# Fitting a minibinder to an HxlR-type helix-turn-helix protein

The binder covered a varied surface of its target, an HTH hxlR-type domain-containing protein. Helices supplied a tryptophan and several charged side chains, adjoining strands added hydrophobic ones, and beside them lay a loop rich in proline and valine.

Target sequence: MKVSTPLAERFPDAVFAAGCPSRTVLDHVMSKWGLLVLLSLGDGEPLRWSELRRRAEGVSEKMLAQTLRTLVADGFVLRDARPVVPPHVEYSLTPRGLELAALLNPLMVWVVDNAPEILEDAASA

Starting minibinder, 71 residues: MSLLERLRAEIRRLGEEIGDEAAARPFLDALDSAEAMVLDGDLPREAAERRFGGYFARAIEELIELKRRRQ

Co-folded model of the target and the binder:
């Protein structure tokens, strides 16, 4: 199958199959906290741990740590933990993460722009 | 309650008593970083407390002095 082939031709019946590599990565990225972390880091500025926790309202420390570990392991997020006093931990996007965040940003903009009407229509049904 | 949890509570309390969140914010951010290091396994909790406890003890003394000056 060719790299430039449309998605339907490349993956006619397996794109969303449980256990496929694409599905696994998508589950990490589109998780409740994964998407918020990637978008929070999307402007390319490093953020302190506490800043990410404040932006991801409602996340437990344990869930944020787990989300960040997954995104670091996937190569989207860079963790800068310095063994200094005072203690310092920051997170930023890798080049791979920046590329992904650039694709996610217009999706989220569309959602923001359309959510009021979508929710009003659902309430009328 | 762990030492880091007690230090956080005291620093938060002092910041509230001073009425100056900006005075306490850097110390609370550093406490969050220490906790994140423990959660991620960078070092054991006891080691984090030994390594960083002195810094936070000095932070508390600084906030107490700031509160005293503003009375």
């Amino acid at each position: 199958m060719k790299v430039s082939t449309p998605l339907a031709e490349r993956f006619p019946d397996a794109v969303f199959a449980a256990g496929c590599p694409s599905r696994t990565v998508l589950d990490h990225v589109m998780s409740k906290w994964g998407l918020l972390v990637l978008l929070s880091l999307g402007d390319g500025e490093p953020l302190r741990w506490s800043e990410l926790r404040r932006r991801a309202e409602g996340v437990s420390e344990k869930m944020l740590a787990q989300t960040l570990r997954t995104l670091v392991a996937d190569g989207f997020v860079l963790r800068d933990a310095r063994p200094v006093v005072p203690p310092h931990v920051e997170y930023s996007l890798t080049p791979r993460g920046l590329e992904l965040a650039a694709l996610l940003n217009p999706l989220m903009v569309w959602v923001v722009d359309n959510a009021p009407e979508i929710l009003e229509d659902a309430a009328s049904a | 309650m762990s030492l880091l949890e007690r230090l956080r509570a005291e620093i938060r309390r002092l910041g509230e008593e001073i009425g100056d969140e900006a005075a306490a914010r850097p110390f609370l951010d550093a406490l969050d970083s220490a906790e994140a290091m423990v959660l991620d396994g960078d070092l054991p909790r006891e080691a984090a407390e030994r390594r960083f406890g002195g810094y936070f003890a000095r932070a508390i003394e600084e906030l107490i002095e700031l509160k005293r000056r503003r009375q």

None of these binders was made or assayed, so every structure and binding effect is a prediction. Each trial altered the best design so far, called the template, and was compared with it. All changes were in the binder.

## Helix 2 and its neighbours

Trial 1 was D32→M + F56→Y. In helix 2, D32 lay against target W49 and S50, near the like charge of E61, while F56 in helix 3 touched target P87. The variant ranked lower. M32 added contact with target R53, but Y56 only grazed P87, and binder A34 lost that proline. Looser packing there may have contributed, although neither change was tested alone.

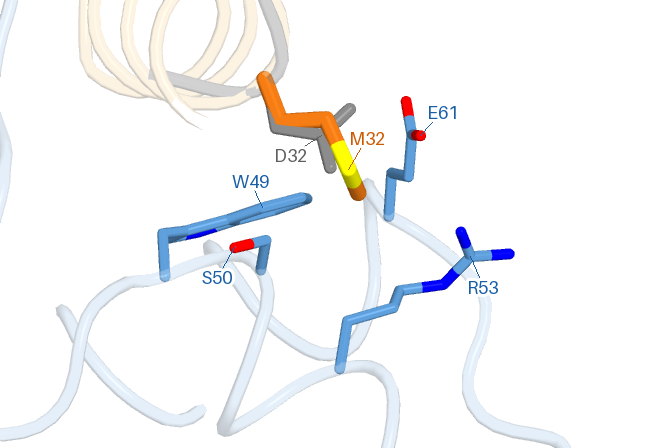
D32→M beside target W49, S50, R53 and E61, with the old side chain gray, the new one orange and target residues blue. Only one of the repeated predictions is pictured each time, with dashes for its possible hydrogen bonds; a bond that most other predictions lack is treated as absent in the text.

Trial 2 combined A30→F + D42→E. A30 in helix 2 rested on target P87, and D42, in the following loop, formed a salt bridge with target R79. Predicted binding was far weaker, and the binder could not be placed reliably. A phenyl ring may have been too large for the alanine's space, but the longer acid could also have mattered.

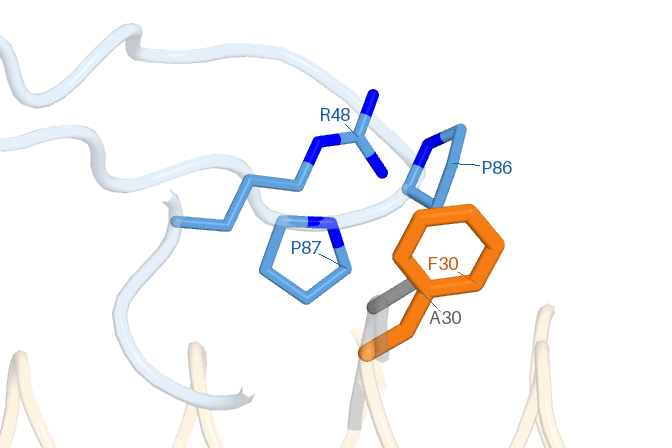
A30→F with target R48, P86 and P87.

Trial 3, A34→W + A36→L, enlarged two helix 2 alanines that touched target P87 and W49, respectively. The result was a better predicted binder and became the template. W34 stayed on P87, while L36 reached target V89 and Y91 as well as W49. Filling this hydrophobic patch plausibly outweighed some packing lost by binder D32 and S33, though the credit could not be divided between the changes.

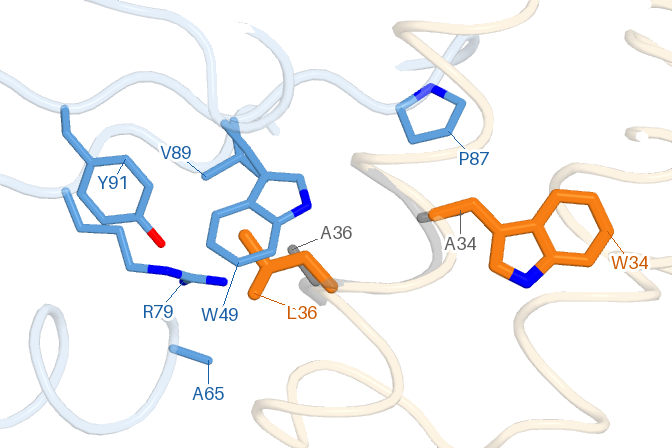
A34→W + A36→L among target W49, P87, V89 and Y91.

Trial 4 tested S33→K in helix 2. The serine sat against target P87 and H88 and hydrogen-bonded to the backbone of V89. This design ranked far lower and yielded no dependable complex. A long, positive side chain probably suited neither the close approach to the backbone nor the nearby target R48.

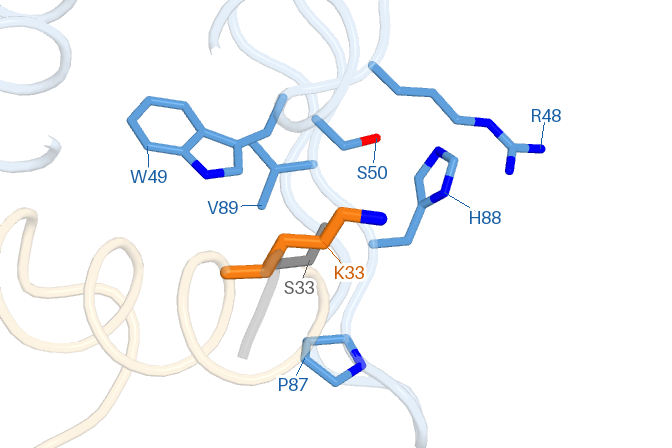
S33→K near target R48, P87, H88 and V89.

Trial 5 was D32→F + E35→Y, both in helix 2. D32 now touched target S50 and formed a salt bridge with R53, while E35 lay near target E61. The pair was predicted to weaken binding. F32 met W49 and E61, and Y35 found no lasting partner. Binder D29 also lost its salt bridge to target R54, and binder S33 its hydrogen bond to V89. These polar losses apparently cost more than relief from like charges returned.

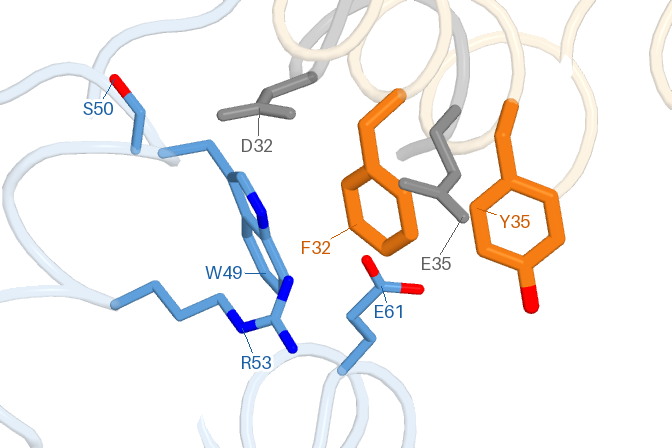
D32→F + E35→Y facing target W49, S50, R53 and E61.

Trial 6 made the single change M37→L, where the helix 2 methionine touched target A81 and V89. Predicted binding was stronger, and the change was carried forward. L37 contacted target P83 and V89. Binder D32 and S33 regained packing on W49 and V89, and binder L36 gained a backbone hydrogen bond with target R79, although the D29 bridge to R54 disappeared. The shorter, branched leucine may have let the helix settle more snugly.

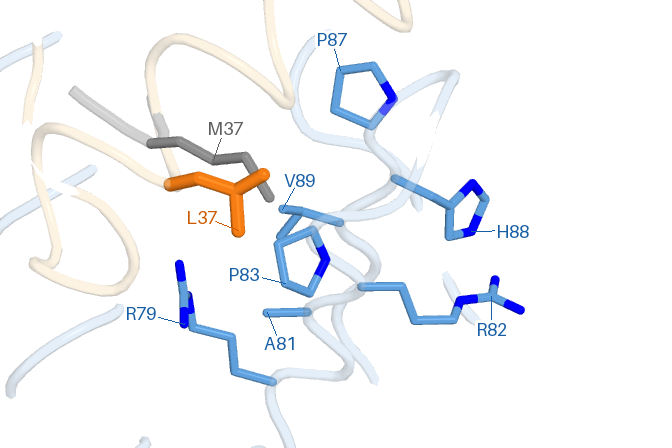
M37→L beside target R79, A81, P83 and V89.

## Along the target's proline-rich loop

Trial 7 paired D29→Q + F52→M. D29 in helix 2 hydrogen-bonded with target R48 and S50, and F52 in helix 3 covered target P83, V85 and P87. This was a much poorer predicted binder. Q29 still engaged R48 and S50, but M52 made no consistent contact. Losing the aromatic ring from the nonpolar loop was a likely cause, though removal of the acid may have contributed.

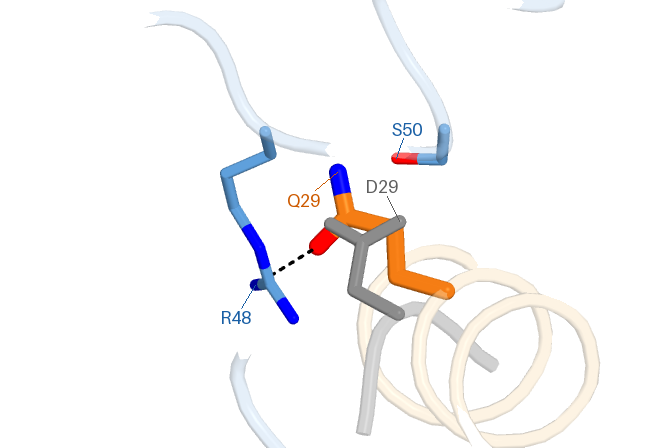
D29→Q with target R48 and S50.

Trial 8, A30→E + F52→D, replaced two residues that both lay on target P87, with F52 also spanning P83 and V85. It ranked far lower, and no trustworthy binding arrangement emerged. Charged groups are costly to strip of water, and prolines and valines presumably offered them little in return.

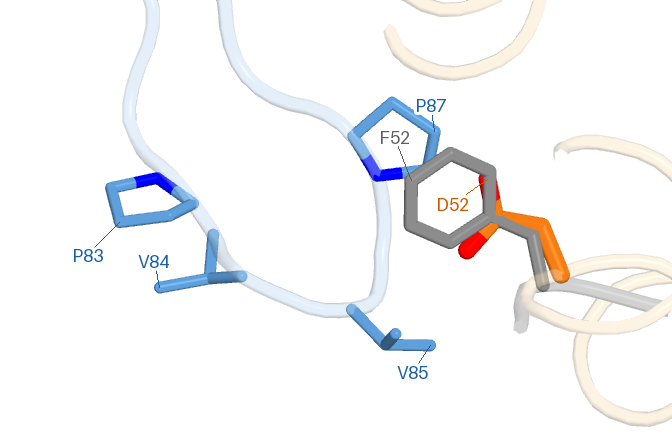
F52→D against target P83, V84, V85 and P87.

Trial 9 was D42→E + R51→V. D42 paired with target R79, and R51 in helix 3 hydrogen-bonded to the backbone of target P83. Predicted binding was weaker. E42 preserved the salt bridge, whereas V51 merely brushed target V85. A valine side chain cannot donate a hydrogen bond, which may explain the decline, although several helix 2 contacts shifted too.

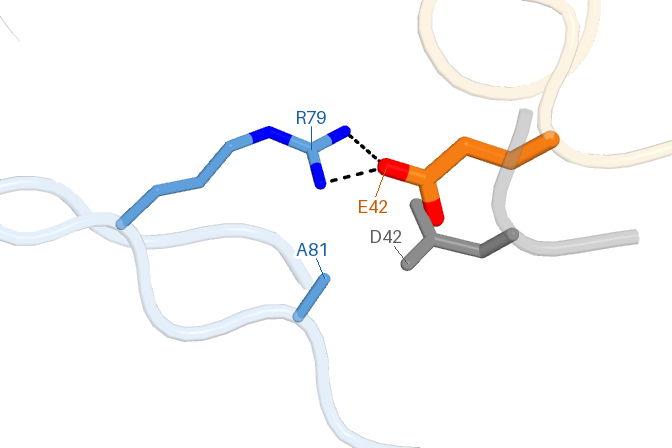
D42→E near target R79 and A81.

Trial 10 introduced A30→T + L37→I, where A30 touched target P87 and L37 touched P83 and V89. The design ranked lower. Both new residues kept those partners, T30 adding P86 and I37 adding P87, so the contacts did not explain the result. Threonine and isoleucine both branch at the beta carbon, which tends to suit a helix less well.

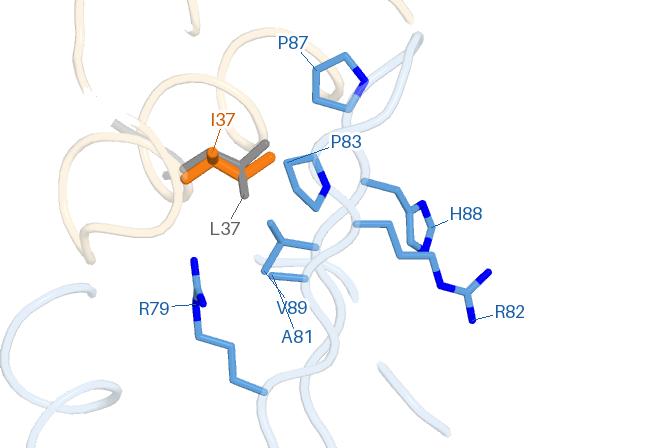
L37→I among target P83, P87 and V89.

## The target's strands and flanking arginines

Trial 11 combined S33→D + L43→Y. S33 hydrogen-bonded to target R48 and the V89 backbone, while L43, in the binder's loop, touched target P83. The pair was predicted to strengthen binding and entered the template. D33 kept the backbone bond and the packing against P87, H88 and V89, and formed a salt bridge with R48. Binder D29 recovered its bridge to target R54, while Y43 had no stable target contact. A short acid facing an arginine was the likelier explanation, but it was not isolated.

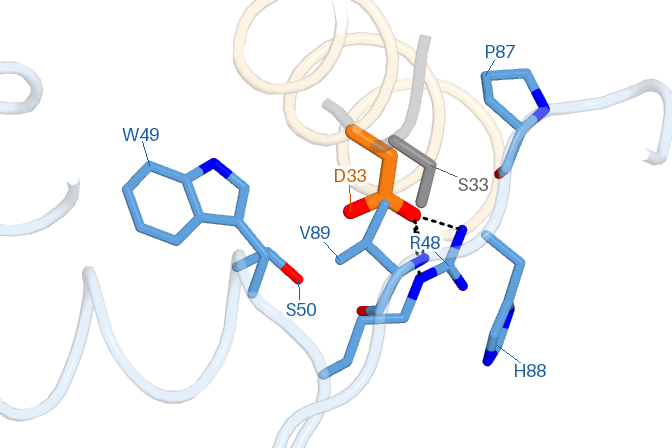
S33→D with target R48, P87, H88 and V89.

Trial 12 was L36→K + R51→M. L36 occupied the patch formed by target W49, V89 and Y91, and R51 bonded to the target P83 backbone and touched V85. The variant was a poorer predicted binder. K36 hydrogen-bonded to Y91, but left V89 and brought its positive charge near target R79. M51 lay against P83 and V85 without the hydrogen bond. Either repulsion or the missing bond could have been responsible.

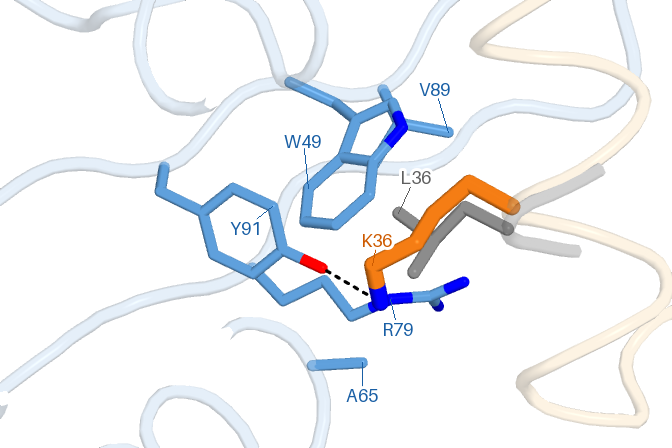
L36→K amid target W49, A65, R79, V89 and Y91.

## Around target V85, P86 and P87

Trial 13 tested A30→W + R51→V. In this template A30 only skimmed target R48, P86 and P87, and R51 held the P83 backbone. Predicted binding was far weaker. W30 pressed against both prolines, while V51 lost the hydrogen bond and scarcely reached target V85. Bulk at position 30 may have compounded the loss of that bond.

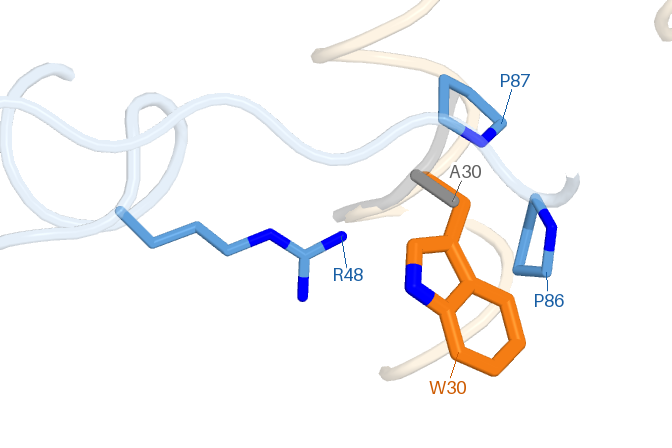
A30→W beside target R48, P86 and P87.

Trial 14, F52→Y, added a hydroxyl to the ring lying on target V85 and P87. Predicted binding was essentially unchanged, and the template kept F52. Y52 had the same partners, suggesting that the ring mattered and the hydroxyl added little.

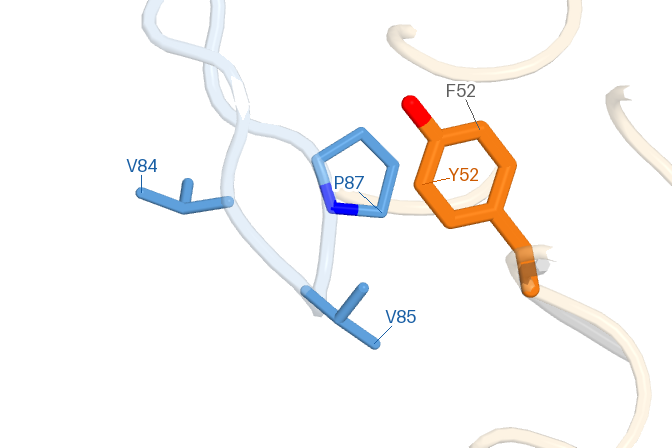
F52→Y against target V84, V85 and P87.

Trial 15 made A30→Y alone, at the alanine in light contact with target R48, P86 and P87. It ranked lower. Y30 packed against all three, so more contact was no guarantee of improvement. Every design with a larger residue here had fallen behind, consistent with a need for a small side chain beside the target loop.

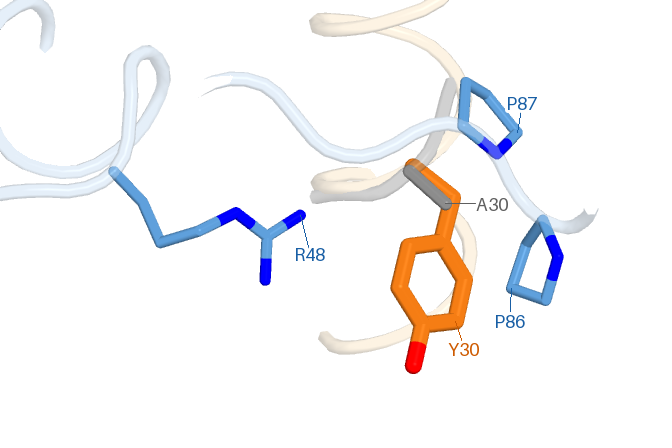
A30→Y near target R48, P86 and P87.

Trial 16 was Y55→I, at a helix 3 tyrosine resting on target V85 and P86. The change was predicted to weaken binding. I55 touched the same residues, leaving the cause unclear. A flat ring may cover a proline better than a branched aliphatic group does.

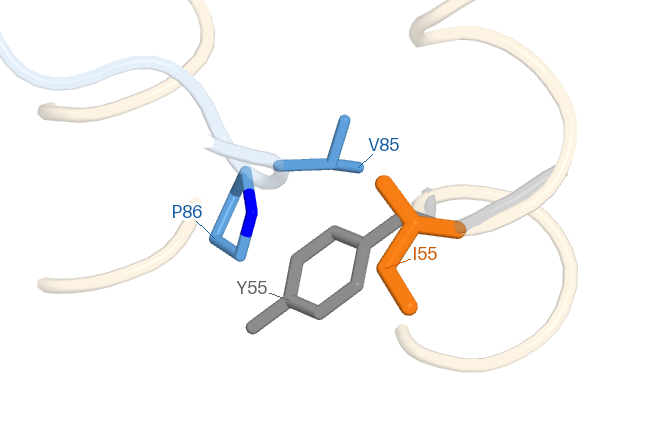
Y55→I with target V85 and P86.

## The whole interface

The best design came from trial 11 and carried S33→D + A34→W + A36→L + M37→L + L43→Y. It ranked far higher than the start, and its interface was predicted with confidence.

Final sequence: MSLLERLRAEIRRLGEEIGDEAAARPFLDALDDWELLVLDGDYPREAAERRFGGYFARAIEELIELKRRRQ

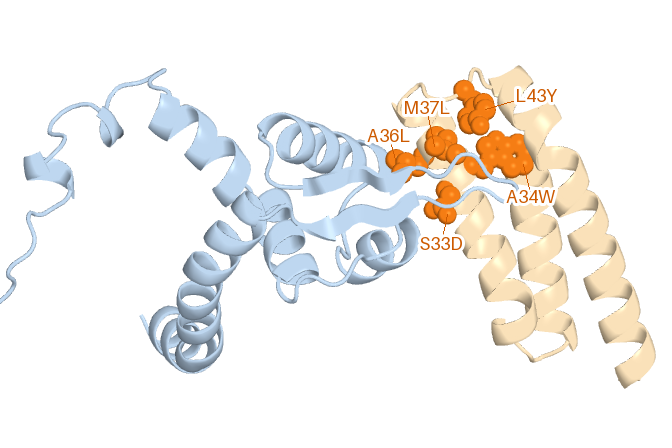
The final complex, with the target pale blue, the binder pale orange and side chains that differ from the start as orange spheres.

The predictions favored a helix 2 with a hydrophobic centre and acidic flanks. Leucine suited position 36, against target W49, V89 and Y91, and position 37, against V89. Binder D29, D32 and D33 paired with target R54, R53 and R48, respectively, while D40 met R69 and R79, and D42 met R79. W34 and Y43 were retained, but neither had a steady target contact in the final model, and their own value remained unknown.

On helix 3, the predictions favored aromatic rings at positions 52, 55 and 56 over the target's proline-rich loop, with phenylalanine or tyrosine serving at 52, and an arginine at 51 to reach the P83 backbone. They disfavored designs with anything larger than alanine at 30, lysine at 33 or 36, a hydrophobic replacement for D32, or a non-aromatic residue at 52 or 55, although several of these lessons rested on paired changes.